Designing an antibody against a DUF3006 domain-containing protein

This site on a DUF3006 domain-containing protein from Oscillospiraceae poses a mixed chemical problem. Its strands and loops carry acidic side chains close to basic ones, while a helical stretch presents arginines, leucines and a tryptophan. An antibody must cover nonpolar surface without stranding charges away from water. All structures and outcomes here are computed predictions, not laboratory measurements.

Target sequence: MEEILIVDRIENGYAVCETEQGEKKDIPLSETKDVHEGDVLILKDCVYIPDKDKTEARRKRILALQENLWA

Starting antibody Fv: VH: EVQLVQSGAEVKKPGESLKISCKGSGYDFDINPIGWVRQMPGKGLEWMGVINFYSSQTRYSPSFQGQVTISADKSISTAYLQWSSLKASDTAMYYCARKRFHLIGNGLYLTPFVWGKGTTVTVSS VL: QSVLTQPPSASGTPGQRVTISCSGSSSIGGEYEVYWYQQLPGTAPKLFIYRNSIRDSGVPDRFSGSKSGTSASLAISGLRSEDEADYYCAANPYFTTPTVFGTGTKVTVL

Structure prediction before any mutation:
């Protein structure tokens, strides 16, 4: 079971993340590479890195959902 | 390093116009709307309204509809709050706050979670 | 009109437990999530509790949130002088509706 993390923000040397179930998980930046807010992270070789495809897919889904909310 | 940088304090007279700003950085503006919150001296927090950078759509709290204008310039990642004619009762601290979408399954929820430091607006004769 | 009612003040001595209630009209009924903000004097509000009971990063574990029906509660155990602040609950009763803030509670450490 692979854990999917969404970066909520970068704060005090941590990537403050949420799981897909909305649970909080803080990742030290030393265990990450090139992470930014909004990234969807995967664990690769003991380092959390952004998954570009998952990040863009999540962005598109949010944009589609908020269009329906505001229309 | 997400930041919301608000414009400086304002001292104005009744009847004058004013536009204050909130510049965001370090996040995806299209999926993180900006809201405005008023806090009158010694009083609580009042939600004023929100703007969606992607669509430029706004929604106002009923008591603020028609009283202020919320706008954005996406090219410089900046939201604005403006008055065409200030009143003494507009004296307050004004915060911008970034709302975060929580996406759980197909549920989409909004909450303010990153706040600017605030802009003090003083309106007096 | 939606209103989230909090007691205007609460107090305790260092080490005590202080509980702050947040009572809603029908608009904060059981399906809506409650948030808690701390506002230290002269500063912007800071998110402490989200989704009824989850502490934001960096928030001490002596802060806890709960919700039952149309009522929510923030508890501060082991009260410390730095906890002296204003506390606001907030709710988002509809995802397209503006955030509703509580009336605020000033916590005093005696």
């Amino acid at each position: 079971m692979e854990e999917i993390l969404i970066v909520d923000r970068i704060e005090n040397g941590y990537a403050v993340c949420e799981t897909e179930q909305g649970e909080k998980k803080d990742i030290p930046l030393s265990e990450t590479k090139d992470v930014h807010e909004g990234d969807v992270l995967i664990l690769k070789d003991c380092v959390y890195i952004p998954d570009k495809d998952k990040t863009e897919a999540r962005r598109k889904r949010i944009l589609a959902l908020q269009e329906n909310l505001w229309a | 390093e997400v930041q919301l940088v608000q414009s400086g304090a304002e001292v104005k007279k009744p009847g004058e116009s004013l536009k204050i700003s909130c510049k965001g950085s370090g996040y995806d503006f299209d999926i993180n709307p900006i809201g405005w919150v008023r806090q009158m001296p010694g009083k609580g927090l009042e939600w004023m309204g929100v703007i969606n950078f992607y669509s430029s759509q706004t929604r106002y709290s009923p008591s603020f509809q028609g009283q202020v204008t919320i706008s954005a310039d996406k090219s410089i990642s900046t939201a604005y709050l403006q008055w065409s004619s200030l009143k003494a009762s507009d004296t307050a601290m004004y915060y911008c706050a970034r709302k975060r979408f929580h996406l759980i399954g197909n549920g989409l929820y909004l909450t303010p979670f990153v706040w600017g430091k605030g802009t003090t607006v003083t309106v007096s004769s | 009109q939606s209103v989230l009612t909090q007691p205007p003040s609460a107090s305790g001595t260092p080490g005590q437990r202080v509980t702050i209630s947040c009572s809603g009209s029908s608009s904060i009924g059981g399906e809506y999530e409650v948030y808690w903000y701390q506002q230290l004097p002269g500063t912007a509000p800071k998110l402490f509790i989200y989704r009824n009971s989850i502490r934001d990063s960096g928030v001490p574990d002596r802060f806890s949130g709960s919700k039952s029906g149309t009522s929510a509660s923030l508890a501060i155990s082991g009260l410390r002088s730095e906890d002296e602040a204003d506390y606001y609950c907030a709710a988002n009763p509809y995802f397209t509706t503006p955030t509703v803030f509580g009336t605020g509670t000033k916590v005093t450490v005696l």

Heavy and light chain residues carry the prefixes H: and L:, and unprefixed residues belong to the target. Numbering runs sequentially along each chain. Each variant is made from, and compared with, the parent sequence, meaning the best design so far.

Variant 1 changes Y to T at position H:54, S to I at H:55, R to P at H:59 and R to M at L:51. Computed binding holds about level. H:I55 gains contact with Q66 and W70, perhaps offsetting the arginines' lost hydrogen bonds to the W70 and G22 backbones.

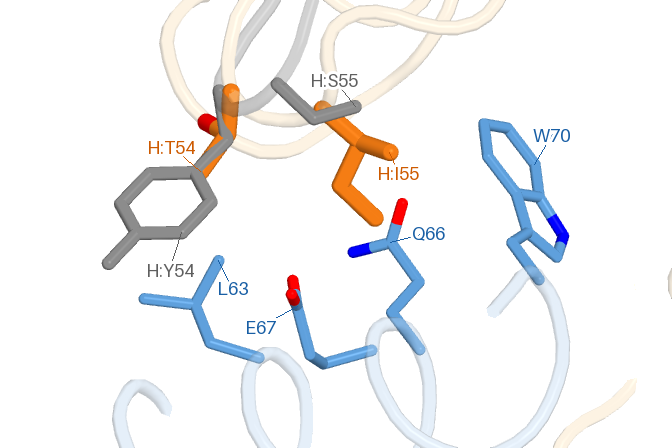
S to I at H:55 and Y to T at H:54 near L63, Q66 and W70, with old side chains gray, new ones orange and target residues blue. Here and below, any dashes link polar atoms that lie close in one sampled model; a bond that most other predictions lack is treated as absent in the text.

Variant 2 changes G to Y at position H:26, F to S at H:101, N to I at H:106 and F to G at H:113, with little effect on predicted stability. The phenylalanines' packing against I62, Q66 and D8 largely disappears, and the contacts do not explain why this is tolerated.

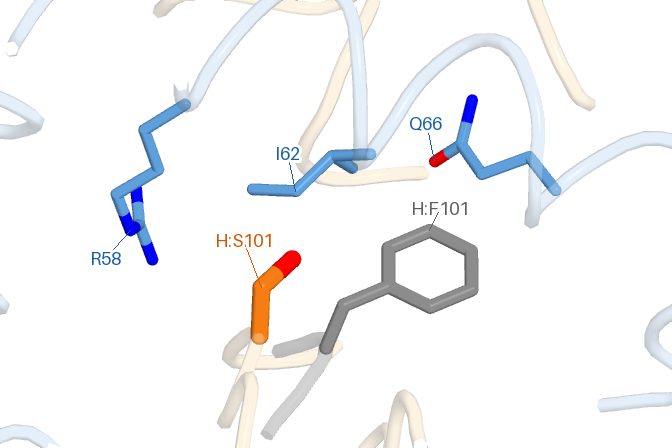
F to S at H:101, with R58, I62 and Q66.

Variant 3 combines L to F at position H:103, G to N at H:105 and F to I at L:95. Computed binding scarcely moves. The larger H:F103 reaches L65 as well as R61 and I62, while L:I95 still covers L69, suggesting latitude in hydrophobic shape.

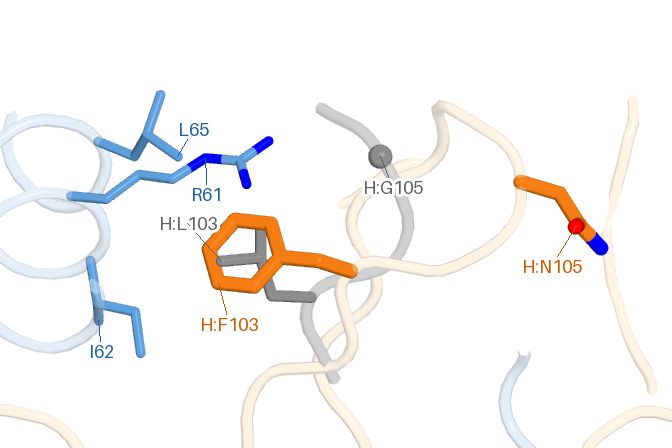
L to F at H:103 and G to N at H:105, with R61, I62 and L65.

Variant 4 changes Y to L at position H:27, S to I at L:57 and F to A at L:95, leaving predicted stability similar. Position L:57 trades a hydrogen bond to D26 for packing against E11, Y14 and V16. The two smaller side chains only graze E37 and L69.

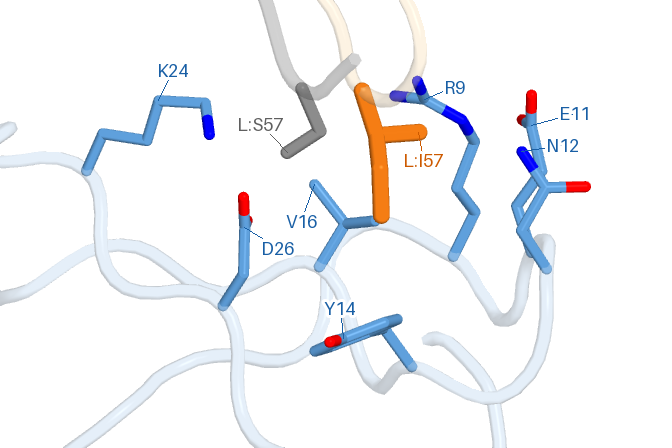
S to I at L:57, with E11, Y14, V16 and D26.

Variant 5 carries Y to S at position H:27, Y to F at H:54, R to K at H:59 and F to L at H:113. Computed binding stays much the same. H:F54 and H:K59 still rest against L63 and W70. Packing on E37 and D8 fades and H:D28 loses its salt bridge to R59, but new hydrogen bonds elsewhere may compensate.

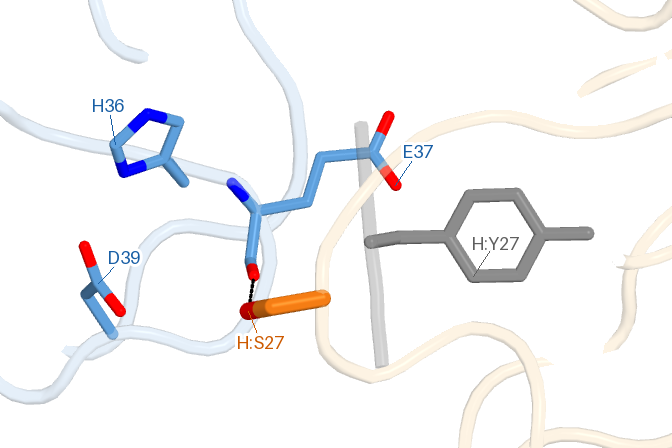
Y to S at H:27 near H36, E37 and D39, with the old binder overlaid on the new pose.

Variant 6 changes R to K at position H:59, N to L at H:106 and R to N at L:55, and predicted stability is essentially unchanged. Lysine lies against W70 without arginine's hydrogen bond to its backbone. The other two positions have little target contact to lose.

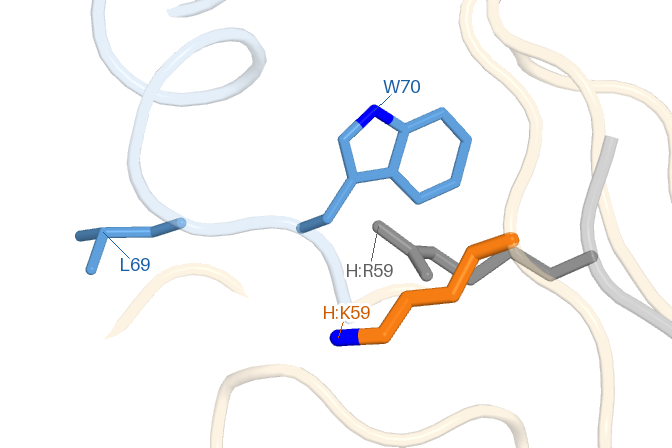
R to K at H:59, with L69 and W70.

Variant 7 combines D to I at position H:30, Q to K at H:57, R to S at H:100 and T to S at L:96. Computed binding goes up. H:R100 pairs with D8 and E18 but sits near the positive R58. Serine removes that repulsion, and the H:F101 backbone now hydrogen-bonds to R58, while H:K57 keeps the W70 contact. This may outweigh the lost salt bridges, including that of H:D30 to R59, though no change is tested alone. All four enter the parent sequence.

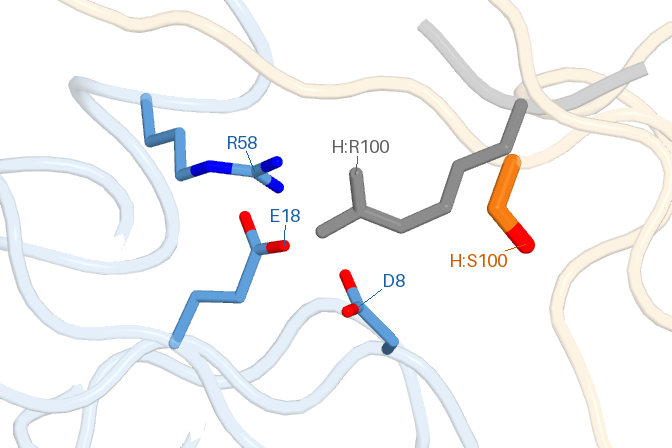
R to S at H:100, with D8, E18 and R58.

Variant 8 changes D to E at position H:28, F to K at H:113, Y to S at L:50 and S to F at L:96, and is predicted to destabilize the complex. H:K113 forms a salt bridge with D8 but approaches the like charges of R9 and K24. Losing the L:Y50 hydrogen bonds to E18 and K24 may add to the cost.

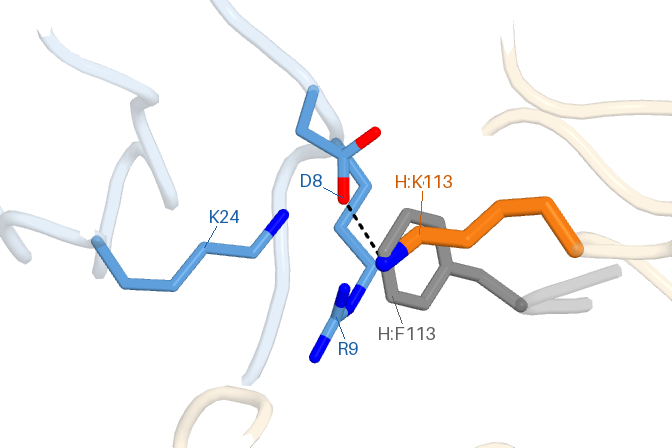
F to K at H:113, with D8, R9 and K24.

Variant 9 brings N to R at position H:52, L to D at H:108, D to F at L:56 and F to L at L:95. Computed binding goes down. The pose shifts, and H:R52 hydrogen-bonds to the helix backbone. That apparently cannot repay losses that include the H:L108 packing on L65 and the L:D56 salt bridges to R9 and K24.

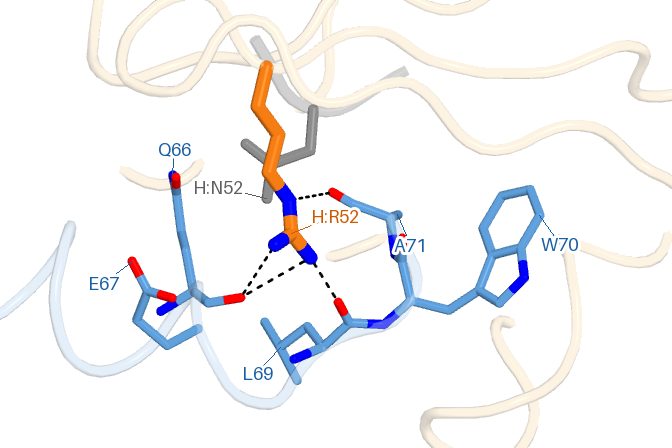
N to R at H:52, with Q66, L69, W70 and A71.

In variant 10, I to V at position H:31, K to V at H:99, D to S at L:56 and F to T at L:95 lower computed binding. H:V99 gains contact with W70, but neutral L:S56 cannot form salt bridges with R9 and K24, again suggesting that an acid belongs there.

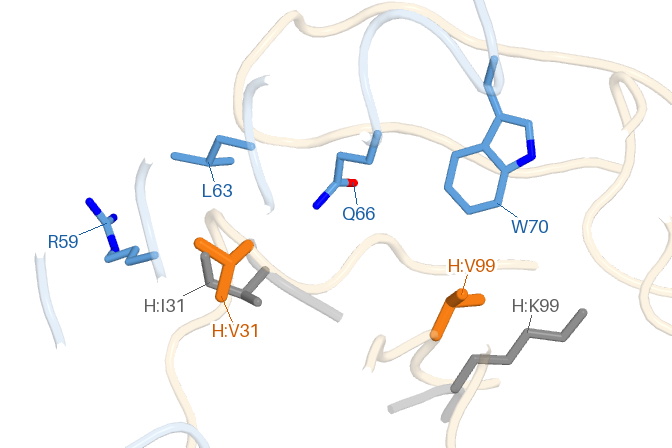
I to V at H:31 and K to V at H:99, with R59, L63, Q66 and W70.

Variant 11 changes Y to R at position H:54, R to G at H:59, S to T at H:100 and L to S at H:108. The set is predicted to destabilize the complex. H:R54 adds a salt bridge to E67, but H:G59 and H:S108 give up packing on W70 and L65, plausibly the greater loss.

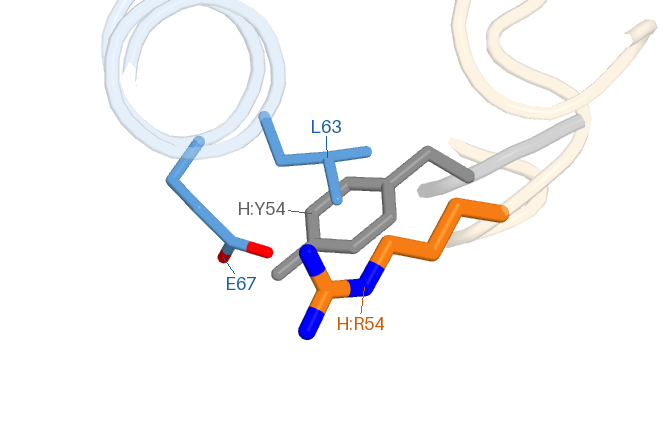
Y to R at H:54, with L63 and E67.

Variant 12 carries G to N at position H:26, N to D at H:52, L to F at H:108 and Y to G at L:50, and computed binding falls. H:F108 covers both L65 and L69. However, H:D52 loses the hydrogen bond to Q66, and L:G50 abandons E18 and K24. Either loss could be responsible.

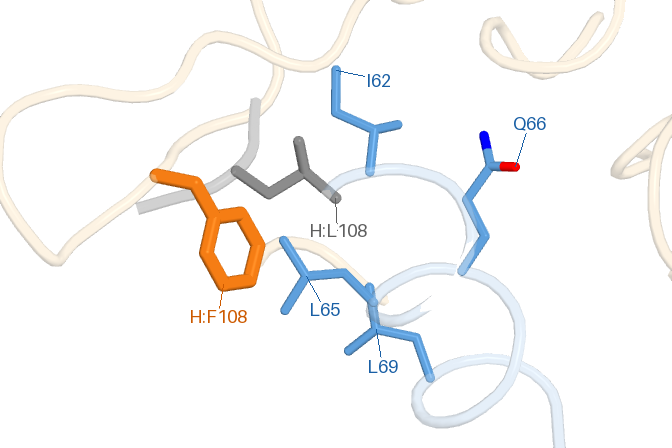
L to F at H:108, with I62, L65 and L69.

Variant 13 changes N to V at position H:52, R to Y at H:98, R to H at L:51 and R to Y at L:55. Computed binding drops sharply. No reliable pose emerges, so the new contacts are unknown. In the parent sequence, H:R98 pairs with E37 and L:R51 with E18, and losing these positive charges is a plausible cause.

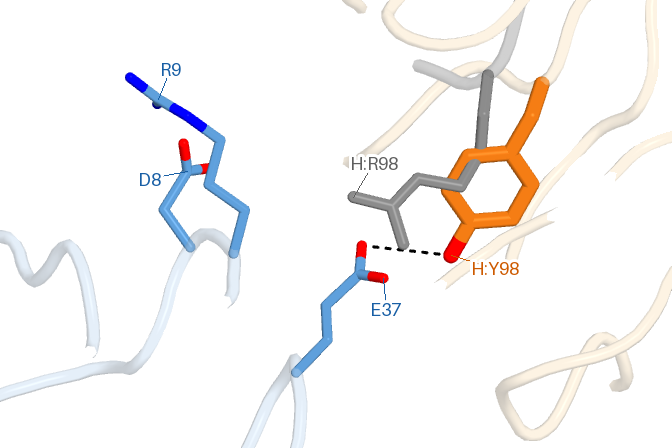
R to Y at H:98, with D8, R9 and E37.

Variant 14, with T to L at position H:58, R to F at H:98, H to P at H:102 and S to G at L:96, is predicted to destabilize the complex greatly. The antibody cannot be placed with confidence. Phenylalanine lacks the charge to pair with E37, and proline cannot reproduce histidine's hydrogen bond to E18.

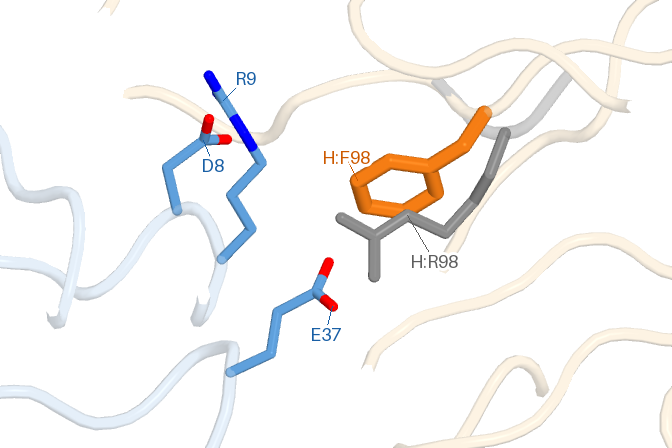
R to F at H:98, with D8, R9 and E37.

Variant 15 changes I to A at position H:31, K to R at H:57, H to T at H:102 and F to N at L:95. Computed binding remains about level. Their contacts with R59, W70, E18 and L69 fade, perhaps balanced by a new hydrogen bond from H:N106 to R61.

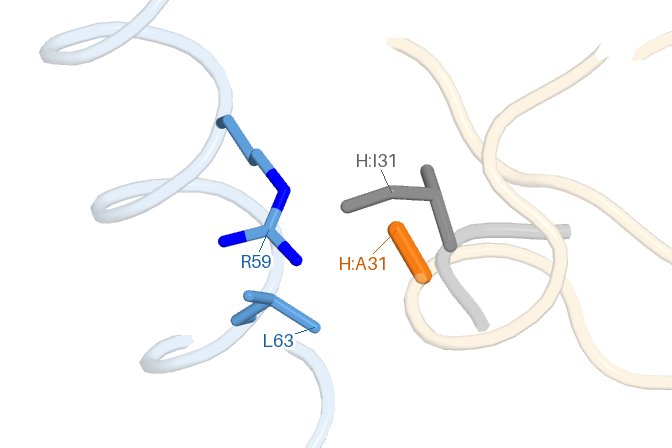
I to A at H:31, with R59 and L63.

Variant 16 combines S to R at position H:55, H to T at H:102 and Y to N at L:94. Computed binding goes up markedly. Where serine makes no lasting contact, the longer H:R55 reaches E67 and forms a salt bridge. H:T102 keeps the E18 hydrogen bond, and L:N94 stays off the target. The new charge pair is the likeliest explanation, although it is not isolated. All three changes join the parent sequence.

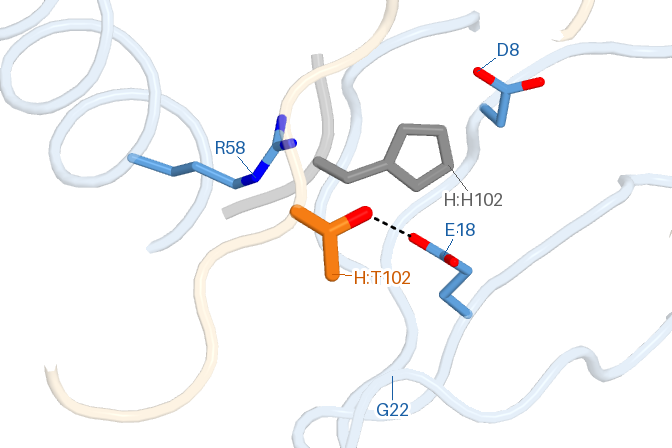
H to T at H:102, with D8, E18, G22 and R58.

Variant 17 changes D to E at position H:28, I to L at H:30, R to Q at H:98 and R to Y at L:51, and is predicted to destabilize the complex severely. Its pose is too uncertain to read. The first two changes are conservative, so suspicion falls on losing the arginines that pair with D8, E37 and E18.

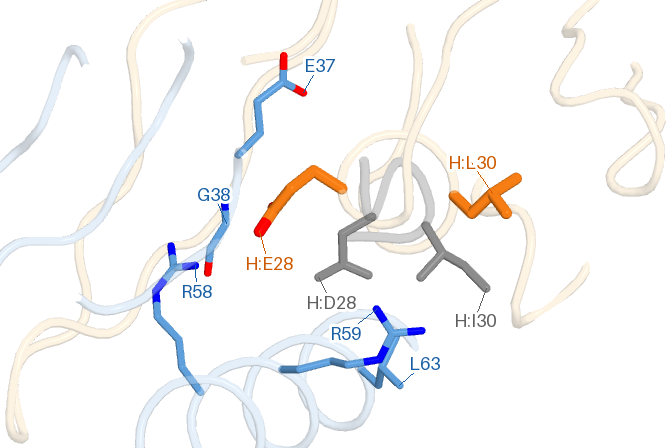
D to E at H:28 and I to L at H:30 near R58, R59 and L63, with the variant overlaid on the parent's pose.

The best design is variant 16, which also carries the changes of variant 7. Its computed binding is far above that of the starting antibody, and its interface is predicted with moderate confidence.

Final sequence: VH: EVQLVQSGAEVKKPGESLKISCKGSGYDFIINPIGWVRQMPGKGLEWMGVINFYRSKTRYSPSFQGQVTISADKSISTAYLQWSSLKASDTAMYYCARKSFTLIGNGLYLTPFVWGKGTTVTVSS VL: QSVLTQPPSASGTPGQRVTISCSGSSSIGGEYEVYWYQQLPGTAPKLFIYRNSIRDSGVPDRFSGSKSGTSASLAISGLRSEDEADYYCAANPNFSTPTVFGTGTKVTVL

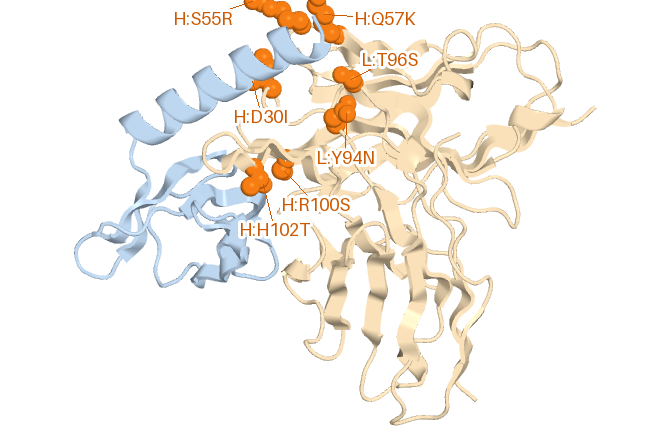
The final complex, with the target pale blue, the antibody pale orange and side chains that differ from the start as orange spheres.

Along the target's strands and loops, the predictions favor matched charges: arginine at H:98 for D8 and E37, arginine at L:51 for E18, and aspartate at L:56 for R9 and K24, supported by tyrosine at L:50. Every variant that replaces H:R98 loses much of its computed binding, though always alongside other changes. Along the helix, the predictions favor a hydrophobic H:108 against L65, a long side chain at H:59 against W70, and arginine at H:55 for E67. A small polar residue appears to suit H:100, while H:27 and L:95 tolerate variety. The predictions argue against removing the charged anchors, uncovering the helix's nonpolar face, or placing a positive charge at H:100 or H:113, where reaching an acid also means approaching the target's own basic residues.